Biochemist: How does a nanobody grip a site made of exposed strand backbone and polar loops, with only scattered hydrophobic side chains? Any polar group it buries must give up water and find a new partner.

Structural biologist: That is the problem posed by this cupin type-2 domain-containing protein from Chloroflexota. None of these binders has been made or assayed, so structures and binding effects alike are predictions.

Biochemist: The target sequence is: MVHCTLSPGSISQAVRHKSVEELWFIIQGSGQFWRKNANDSTIVKIAKGTSLNIPKNVDFQFRNDGNIELVAIIVTIPPWPGNNEAITSKGPWEVRNLQ

The starting nanobody is: EVQLVESGGGLVQPGGSLRLSCTTSTSDSSFSDLGWYRQAPGKQRELVASIMNGVVKMYADSMKGRFTISRDNARNTVFLEMNNLTTEDTAVYYCNAGGYYSSDDGDDYWGQGTQVTVSS

This is the structural model for those sequences.
Amino acid sequence: MVHCTLSPGSISQAVRHKSVEELWFIIQGSGQFWRKNANDSTIVKIAKGTSLNIPKNVDFQFRNDGNIELVAIIVTIPPWPGNNEAITSKGPWEVRNLQ
Amino acid sequence: EVQLVESGGGLVQPGGSLRLSCTTSTSDSSFSDLGWYRQAPGKQRELVASIMNGVVKMYADSMKGRFTISRDNARNTVFLEMNNLTTEDTAVYYCNAGGYYSSDDGDDYWGQGTQVTVSS
Repeated sequence: MVHCTLSPGSISQAVRHKSVEELWFIIQGSGQFWRKNANDSTIVKIAKGTSLNIPKNVDFQFRNDGNIELVAIIVTIPPWPGNNEAITSKGPWEVRNLQ
Repeated sequence: EVQLVESGGGLVQPGGSLRLSCTTSTSDSSFSDLGWYRQAPGKQRELVASIMNGVVKMYADSMKGRFTISRDNARNTVFLEMNNLTTEDTAVYYCNAGGYYSSDDGDDYWGQGTQVTVSS
């Protein structure tokens, strides 16, 4: 189980995970979350109390639309194996690195 | 050839603090992800903290609030500030570097590790 944070105004790199699935629970902040499998592409608003899942091989990208840190608790199944797990994909937003 | 150089480990009393650092061997490295893992005797290696693409920070739940990860991109260095250490934090701490890949042809890299010992 991990805490994930994203700075205000930032947008993550779109990726898919090759071996893990994730359960997300948003505990702070607000933004948008994109997921795509072969046939479906969805964007949903996220805020404190939002929960969602990311199966392996599903593309996802998320963004912090607020002025405070976006914080999620994530459970990875199986445990996170290291930094070679994520495969870059193309999402609806360009990456934005704000501090 | 990429090498990761860890430093900052050592012996510290419970309640103490340490700062670990990890520097890559090349300033041209395009590593998007840098992080810390640890392994205690008889246990599996576990994530401590990671910075992904400079903007996404991940912390193991048990370290949240005590440990802070940061990155100095100009020096290709990642830091781990460890506060309020307990004997359960005793482990070898490994730096790990990698990136996002569009295929399976990429590798990640591990340092040799730095020992942290919390003992009274």

Numbering runs sequentially along each chain, without an antibody scheme. Where do they meet?

Structural biologist: The binder's K57 and Y59, in CDR2, pair backbone to backbone with target T5 and H3. Its framework Y37 lies against target W80, while its D33, S50 and N96 surround target N83. This is our first template, the best design so far, against which each mutant is compared.

Biochemist: What happens with Y100K and D104Y in CDR3?

Structural biologist: Predicted affinity is about the same. Y100 rests on target Q13 and T88, whereas the lysine makes a backbone hydrogen bond to T88. Position 104 has no lasting contact in either form. We keep the template.

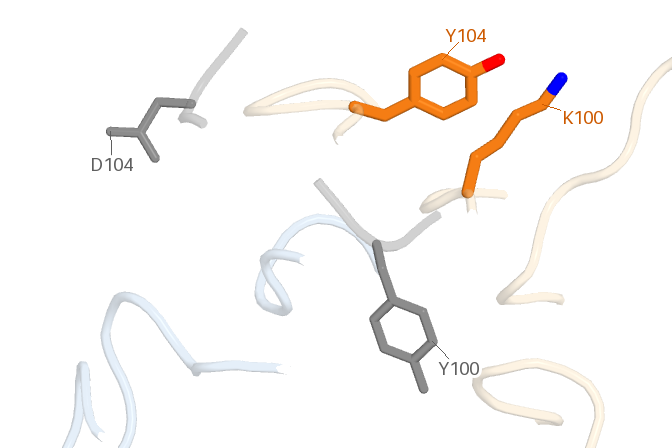
Y100K and D104Y, with no target residue near enough to draw; close-ups show old side chains in gray, new ones in orange and target residues in blue. In every panel, a dashed line is a polar contact in that particular model; some don't hold up in repeat predictions, and the text doesn't count them.

Biochemist: And G99D with Y100F, in the same loop?

Structural biologist: The modelled interface holds level, so neither is adopted. Phenylalanine keeps the tyrosine's contacts with target Q13 and T88, suggesting the hydroxyl is dispensable. Position 99 merely goes from grazing target N83 to grazing N84.

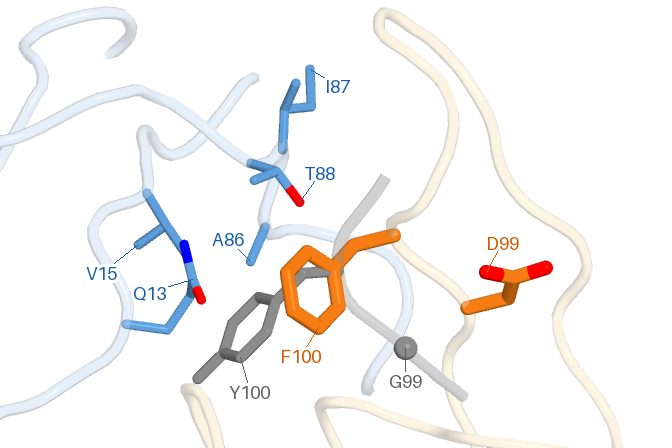
G99D and Y100F, with target Q13, V15, A86, I87 and T88.

Biochemist: What about K57H and Y59L in CDR2?

Structural biologist: The modelled interaction gets weaker. Both positions lose their backbone pairing: H57 leans on target C4, and L59 only brushes M1. The binder shifts so that its V56 and M58 pair with target T5 and H3 instead. Side chains apparently help set the strand's register, even where the backbone does the bonding.

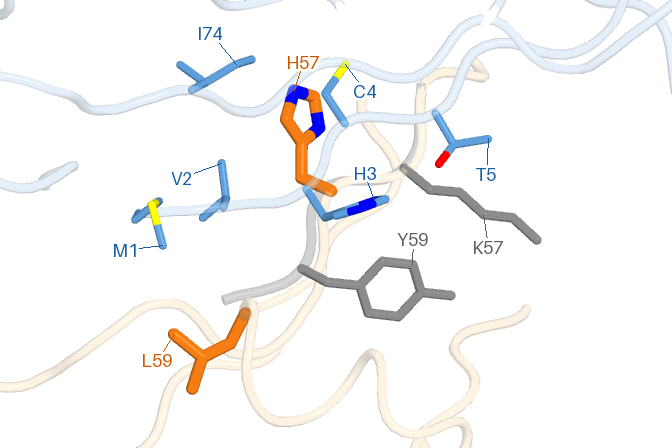
K57H and Y59L, with target M1 through T5 and I74.

Biochemist: Suppose we combine V55I and Y59N in CDR2 with N96Q and G99W in CDR3.

Structural biologist: Predicted affinity decreases sharply, and no reliable binding arrangement emerges. In the template, V55 sits against target L6 and N97, Y59 pairs with H3, and N96 and G99 face N83. With so much altered, no single substitution can be blamed.

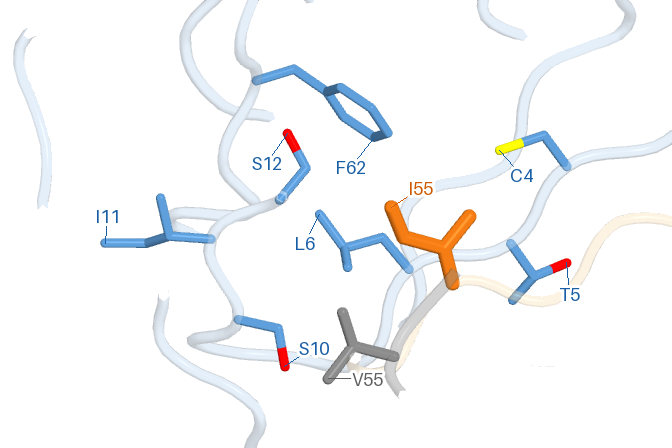
V55I, with target C4, T5, L6, S10, I11, S12 and F62.

Biochemist: How do S50R in CDR2 and Y100R in CDR3 fare?

Structural biologist: This is a poorer predicted binder, with an uncertain placement. S50 hydrogen-bonds to target N83, and Y100 lies on Q13 and T88. A long, charged arginine may not fit where the serine does, but the substitutions cannot be separated.

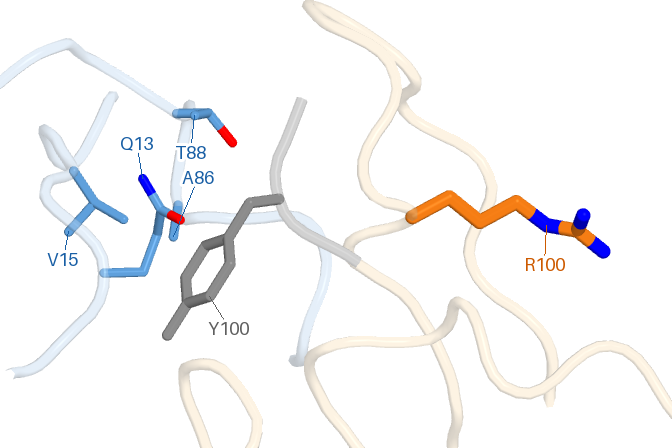
Y100R laid onto the template's pose, with target Q13, V15, A86 and T88.

Biochemist: What does N96Q do alone?

Structural biologist: Predicted affinity hardly moves, and the template stays. N96 hydrogen-bonds to both the side chain and backbone of target N83, while the longer glutamine makes no persistent contact. A new bond from binder D108 to the backbone of target N84 may compensate.

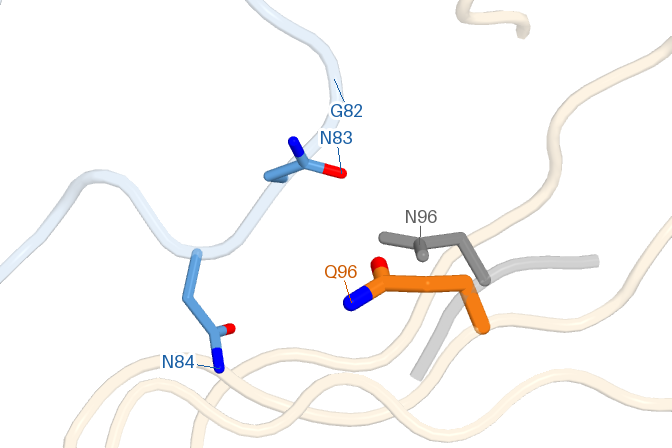
N96Q, with target G82, N83 and N84.

Biochemist: Take D33N in CDR1, Y59N in CDR2, and Y100F and D108P in CDR3.

Structural biologist: The modelled interface deteriorates severely, leaving no dependable pose. The original residues touch target N83, H3, Q13 with T88, and N84, respectively. Y100F is tolerated in an earlier mutant, and Y59N is shared with the other large decline, which makes it a suspect without isolating it.

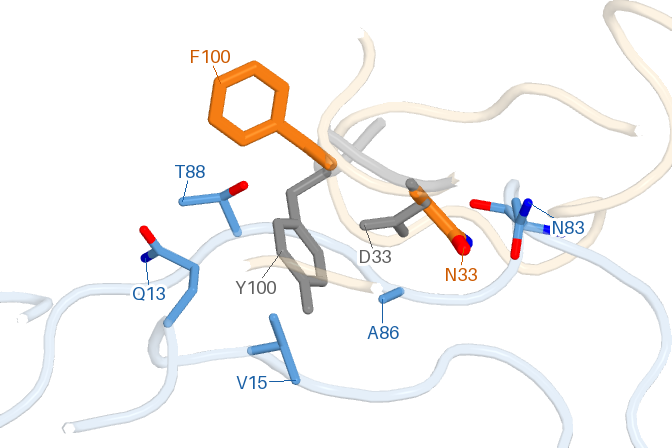
D33N and Y100F laid onto the template's pose, with target Q13, V15, N83, A86 and T88.

Biochemist: And G35Q, at the end of CDR1?

Structural biologist: Predicted affinity decreases. Glutamine, like glycine, only skims target N83. Binder M52 loses contact with target W80, while V56 gains one with S12. The added bulk may disturb neighbouring residues, though the contacts give no clear explanation.

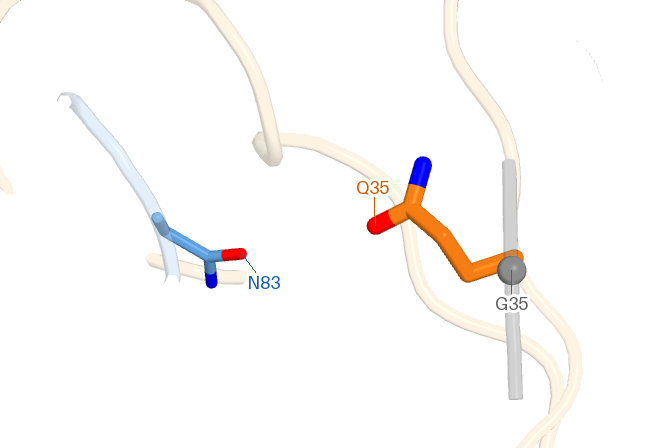
G35Q, with target N83.

Biochemist: What about D33A, nearby?

Structural biologist: The modelled interaction gets stronger, and this becomes the template. Alanine lies against target N83 as aspartate does, plausibly without the cost of stripping water from a carboxylate. Binder M52 lets go of target W80 here too, so that loss alone probably does not explain G35Q.

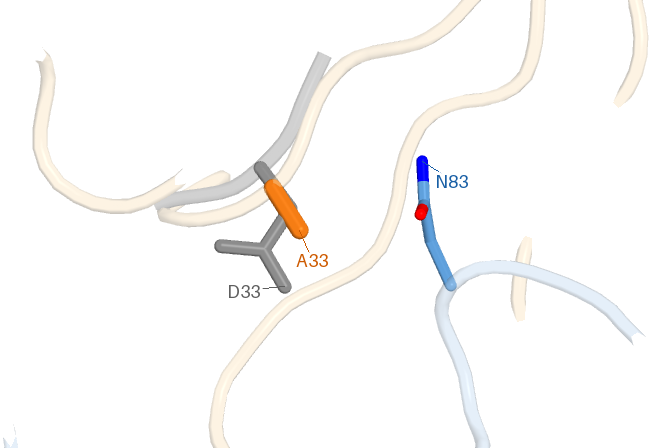
D33A, with target N83.

Biochemist: On that template, what comes of V56I in CDR2 with N96R in CDR3?

Structural biologist: It is a much poorer predicted binder, with no trustworthy pose. V56 nestles against target F62, and N96 bonds to N83. Both replacements are larger, so crowding at either site is possible.

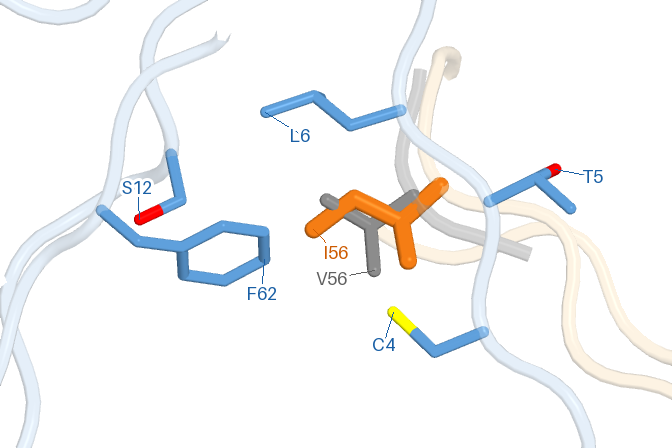
V56I, with target C4, T5, L6, S12 and F62.

Biochemist: And G98D with Y100R, both in CDR3?

Structural biologist: The modelled interface deteriorates. Where G98 just grazes target N83, aspartate bonds to the backbone of N84. But R100 only brushes N84, giving up the tyrosine's spread across target Q13, V15, A86 and T88. That loss may outweigh the new bond.

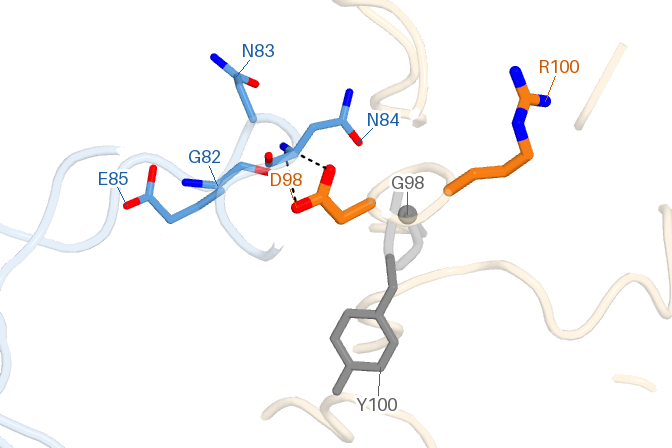
G98D and Y100R, with target G82, N83, N84 and E85.

Biochemist: What does N96R do by itself?

Structural biologist: The modelled interaction weakens. Arginine keeps none of the asparagine's bonds to target N83, and the binder shifts. Glutamine loses those bonds without penalty on the earlier template, so arginine's size or charge is the likelier trouble. The steeper fall with V56I suggests that isoleucine adds its own cost.

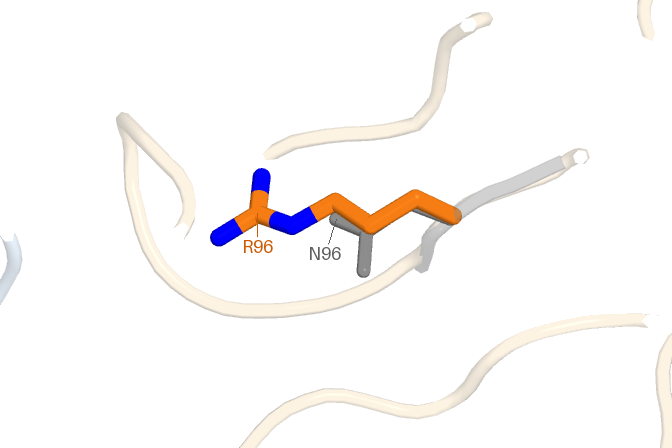
N96R, with no target residue near enough to draw.

Biochemist: How about G98A and G106P in CDR3?

Structural biologist: Predicted affinity increases, and both enter the template. The glycines scarcely reach the target, whereas A98 fits against target N83 and N84, and P106 against N84 and I87. Binder Y37 gains a bond to the backbone of target N83, although Y100 loses target V15 and A86. Replacing glycines may both fill gaps and stiffen the loop; the pair shares the credit.

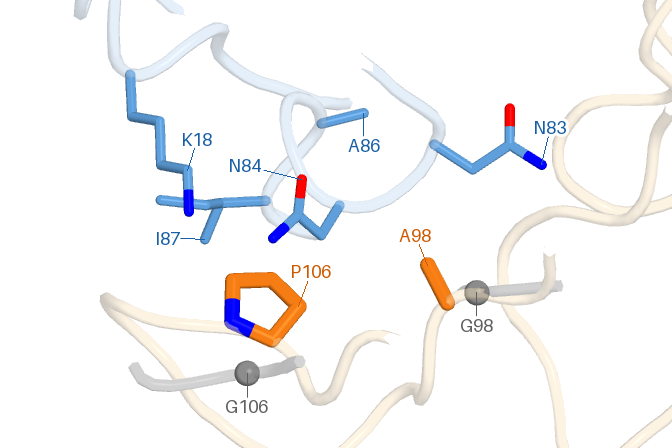
G98A and G106P, with target K18, N83, N84, A86 and I87.

Biochemist: Now A33L in CDR1 with M58N in CDR2?

Structural biologist: The modelled interaction gets far weaker, and no pose is convincing. A33 sits against target N83, and M58 against W80. Leucine may overfill the first spot, while asparagine offers an indole ring much less nonpolar surface than methionine. Either could be responsible.

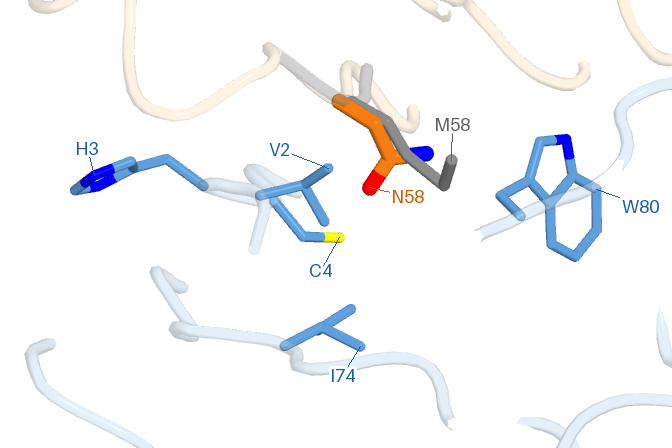
M58N, with target V2, H3, C4, I74 and W80.

Biochemist: What of G54D in CDR2, with Y100F, S102L and S103G in CDR3?

Structural biologist: The modelled interface improves, and all four carry forward. Both serines only skim target I87; now L102 lies on target T88 and S89, and G103 pairs with the backbone of T88. Glycine's flexibility may permit that pairing. F100 touches the target lightly, and D54 loses the glycine's backbone bond to target N97. The new CDR3 contacts are the likeliest cause, but none is isolated.

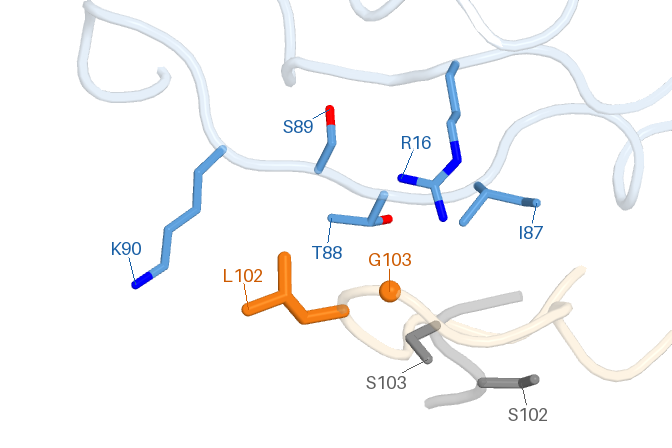
S102L and S103G, with target R16, I87, T88, S89 and K90.

Biochemist: And D104E, next along the loop?

Structural biologist: Predicted affinity is essentially unchanged, so it is not kept. Either acid just grazes target I87, and the extra methylene finds no new partner.

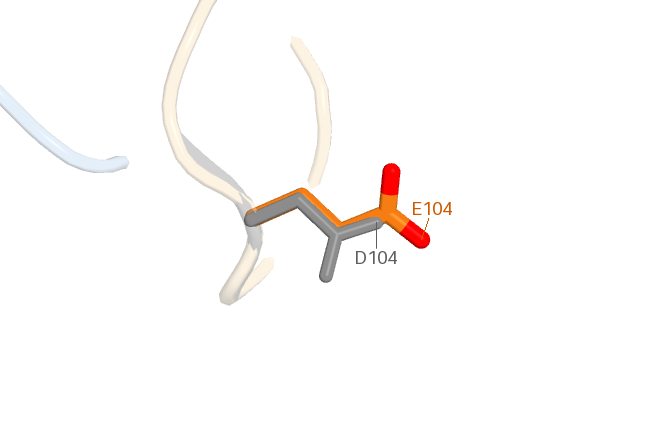
D104E, with no target residue near enough to draw.

Biochemist: What if D104E comes with D28L in CDR1?

Structural biologist: That is a better predicted binder, and the new template. E104 still only grazes target I87, and neither residue at 28 holds a contact, though binder D54 gains a backbone bond to target N97. Since D104E alone is neutral, D28L seems to make the difference, perhaps indirectly through loop shape or charge.

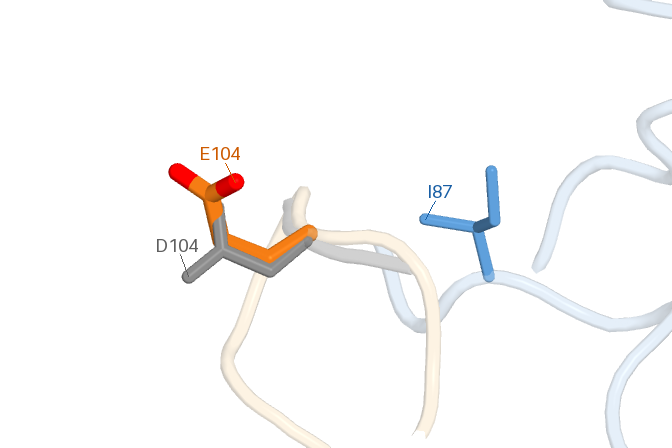
D104E, with target I87.

Biochemist: How do N96A and P106S in CDR3 compare?

Structural biologist: Predicted affinity decreases. A96 keeps only a backbone hydrogen bond to target N83. S106 brushes target N84 and A86, losing the proline's fit against N84 and I87. Both loosen the hold on this stretch, so either may contribute.

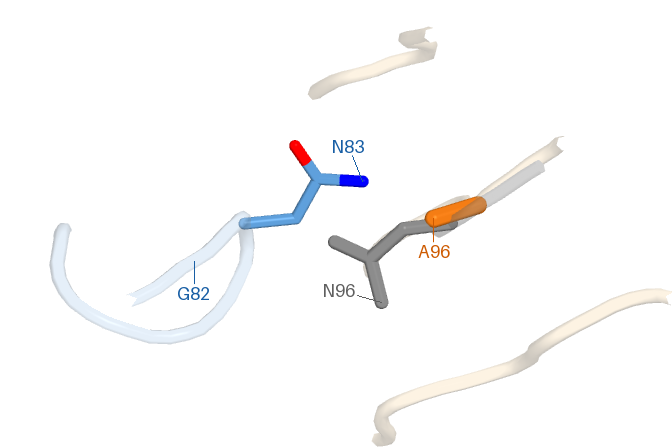
N96A, with target G82 and N83.

Biochemist: And S32D in CDR1 with K57N in CDR2?

Structural biologist: The modelled interface deteriorates greatly. Position 32 loses a faint contact with target T88, while N57 keeps the backbone pairing with T5. Binder V55 newly pairs with target S7, but D54, V56 and M58 lose target N97, S12 and W80, respectively. CDR2 seems to sit differently, though these changes do not fully explain so large a decline.

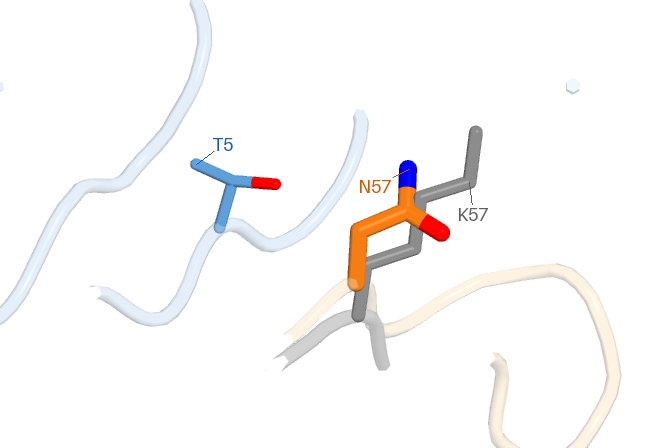
K57N, with target T5.

Biochemist: Which design comes out best overall?

Structural biologist: The template carrying D28L, D33A, G54D, G98A, Y100F, S102L, S103G, D104E and G106P. It is a far better predicted binder than the start, with a confidently modelled interface.

Its sequence is: EVQLVESGGGLVQPGGSLRLSCTTSTSLSSFSALGWYRQAPGKQRELVASIMNDVVKMYADSMKGRFTISRDNARNTVFLEMNNLTTEDTAVYYCNAAGFYLGEDPDDYWGQGTQVTVSS

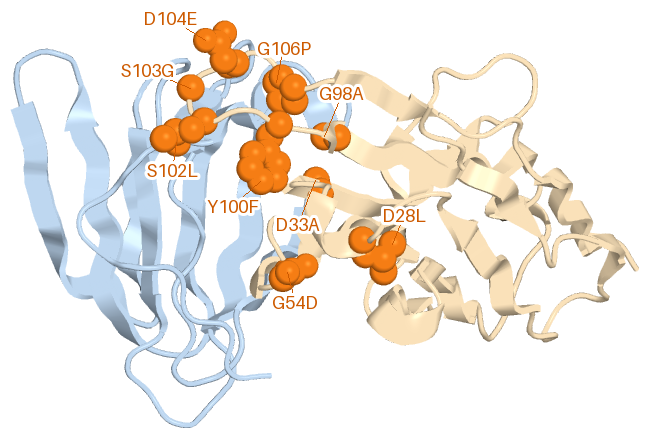
The whole final complex, with the target in pale blue, the binder in pale orange and side chains that differ from the start as orange spheres.

Biochemist: So what does this target want from a binder?

Structural biologist: The predictions favor backbone pairing with target H3 and T5, through binder Y59 and K57, and nonpolar support beside it: binder V55 on target L6, V56 on F62, and Y37, L47 and M58 on W80. Around target N83, they favor hydrogen bonds from binder Y37, S50 and N96, with small alanines at 33 and 98. Along target N84 to S89, they favor CDR3 with P106, L102, a flexible G103 and an aromatic ring at 100, while binder D105 forms a salt bridge with target K18.

They disfavor glutamine at binder position 35 and arginine at 96. Arginine at 50 or 100, leucine at 33, isoleucine at 56 and replacements at 57 to 59 also look unwise, although those appear only alongside other substitutions.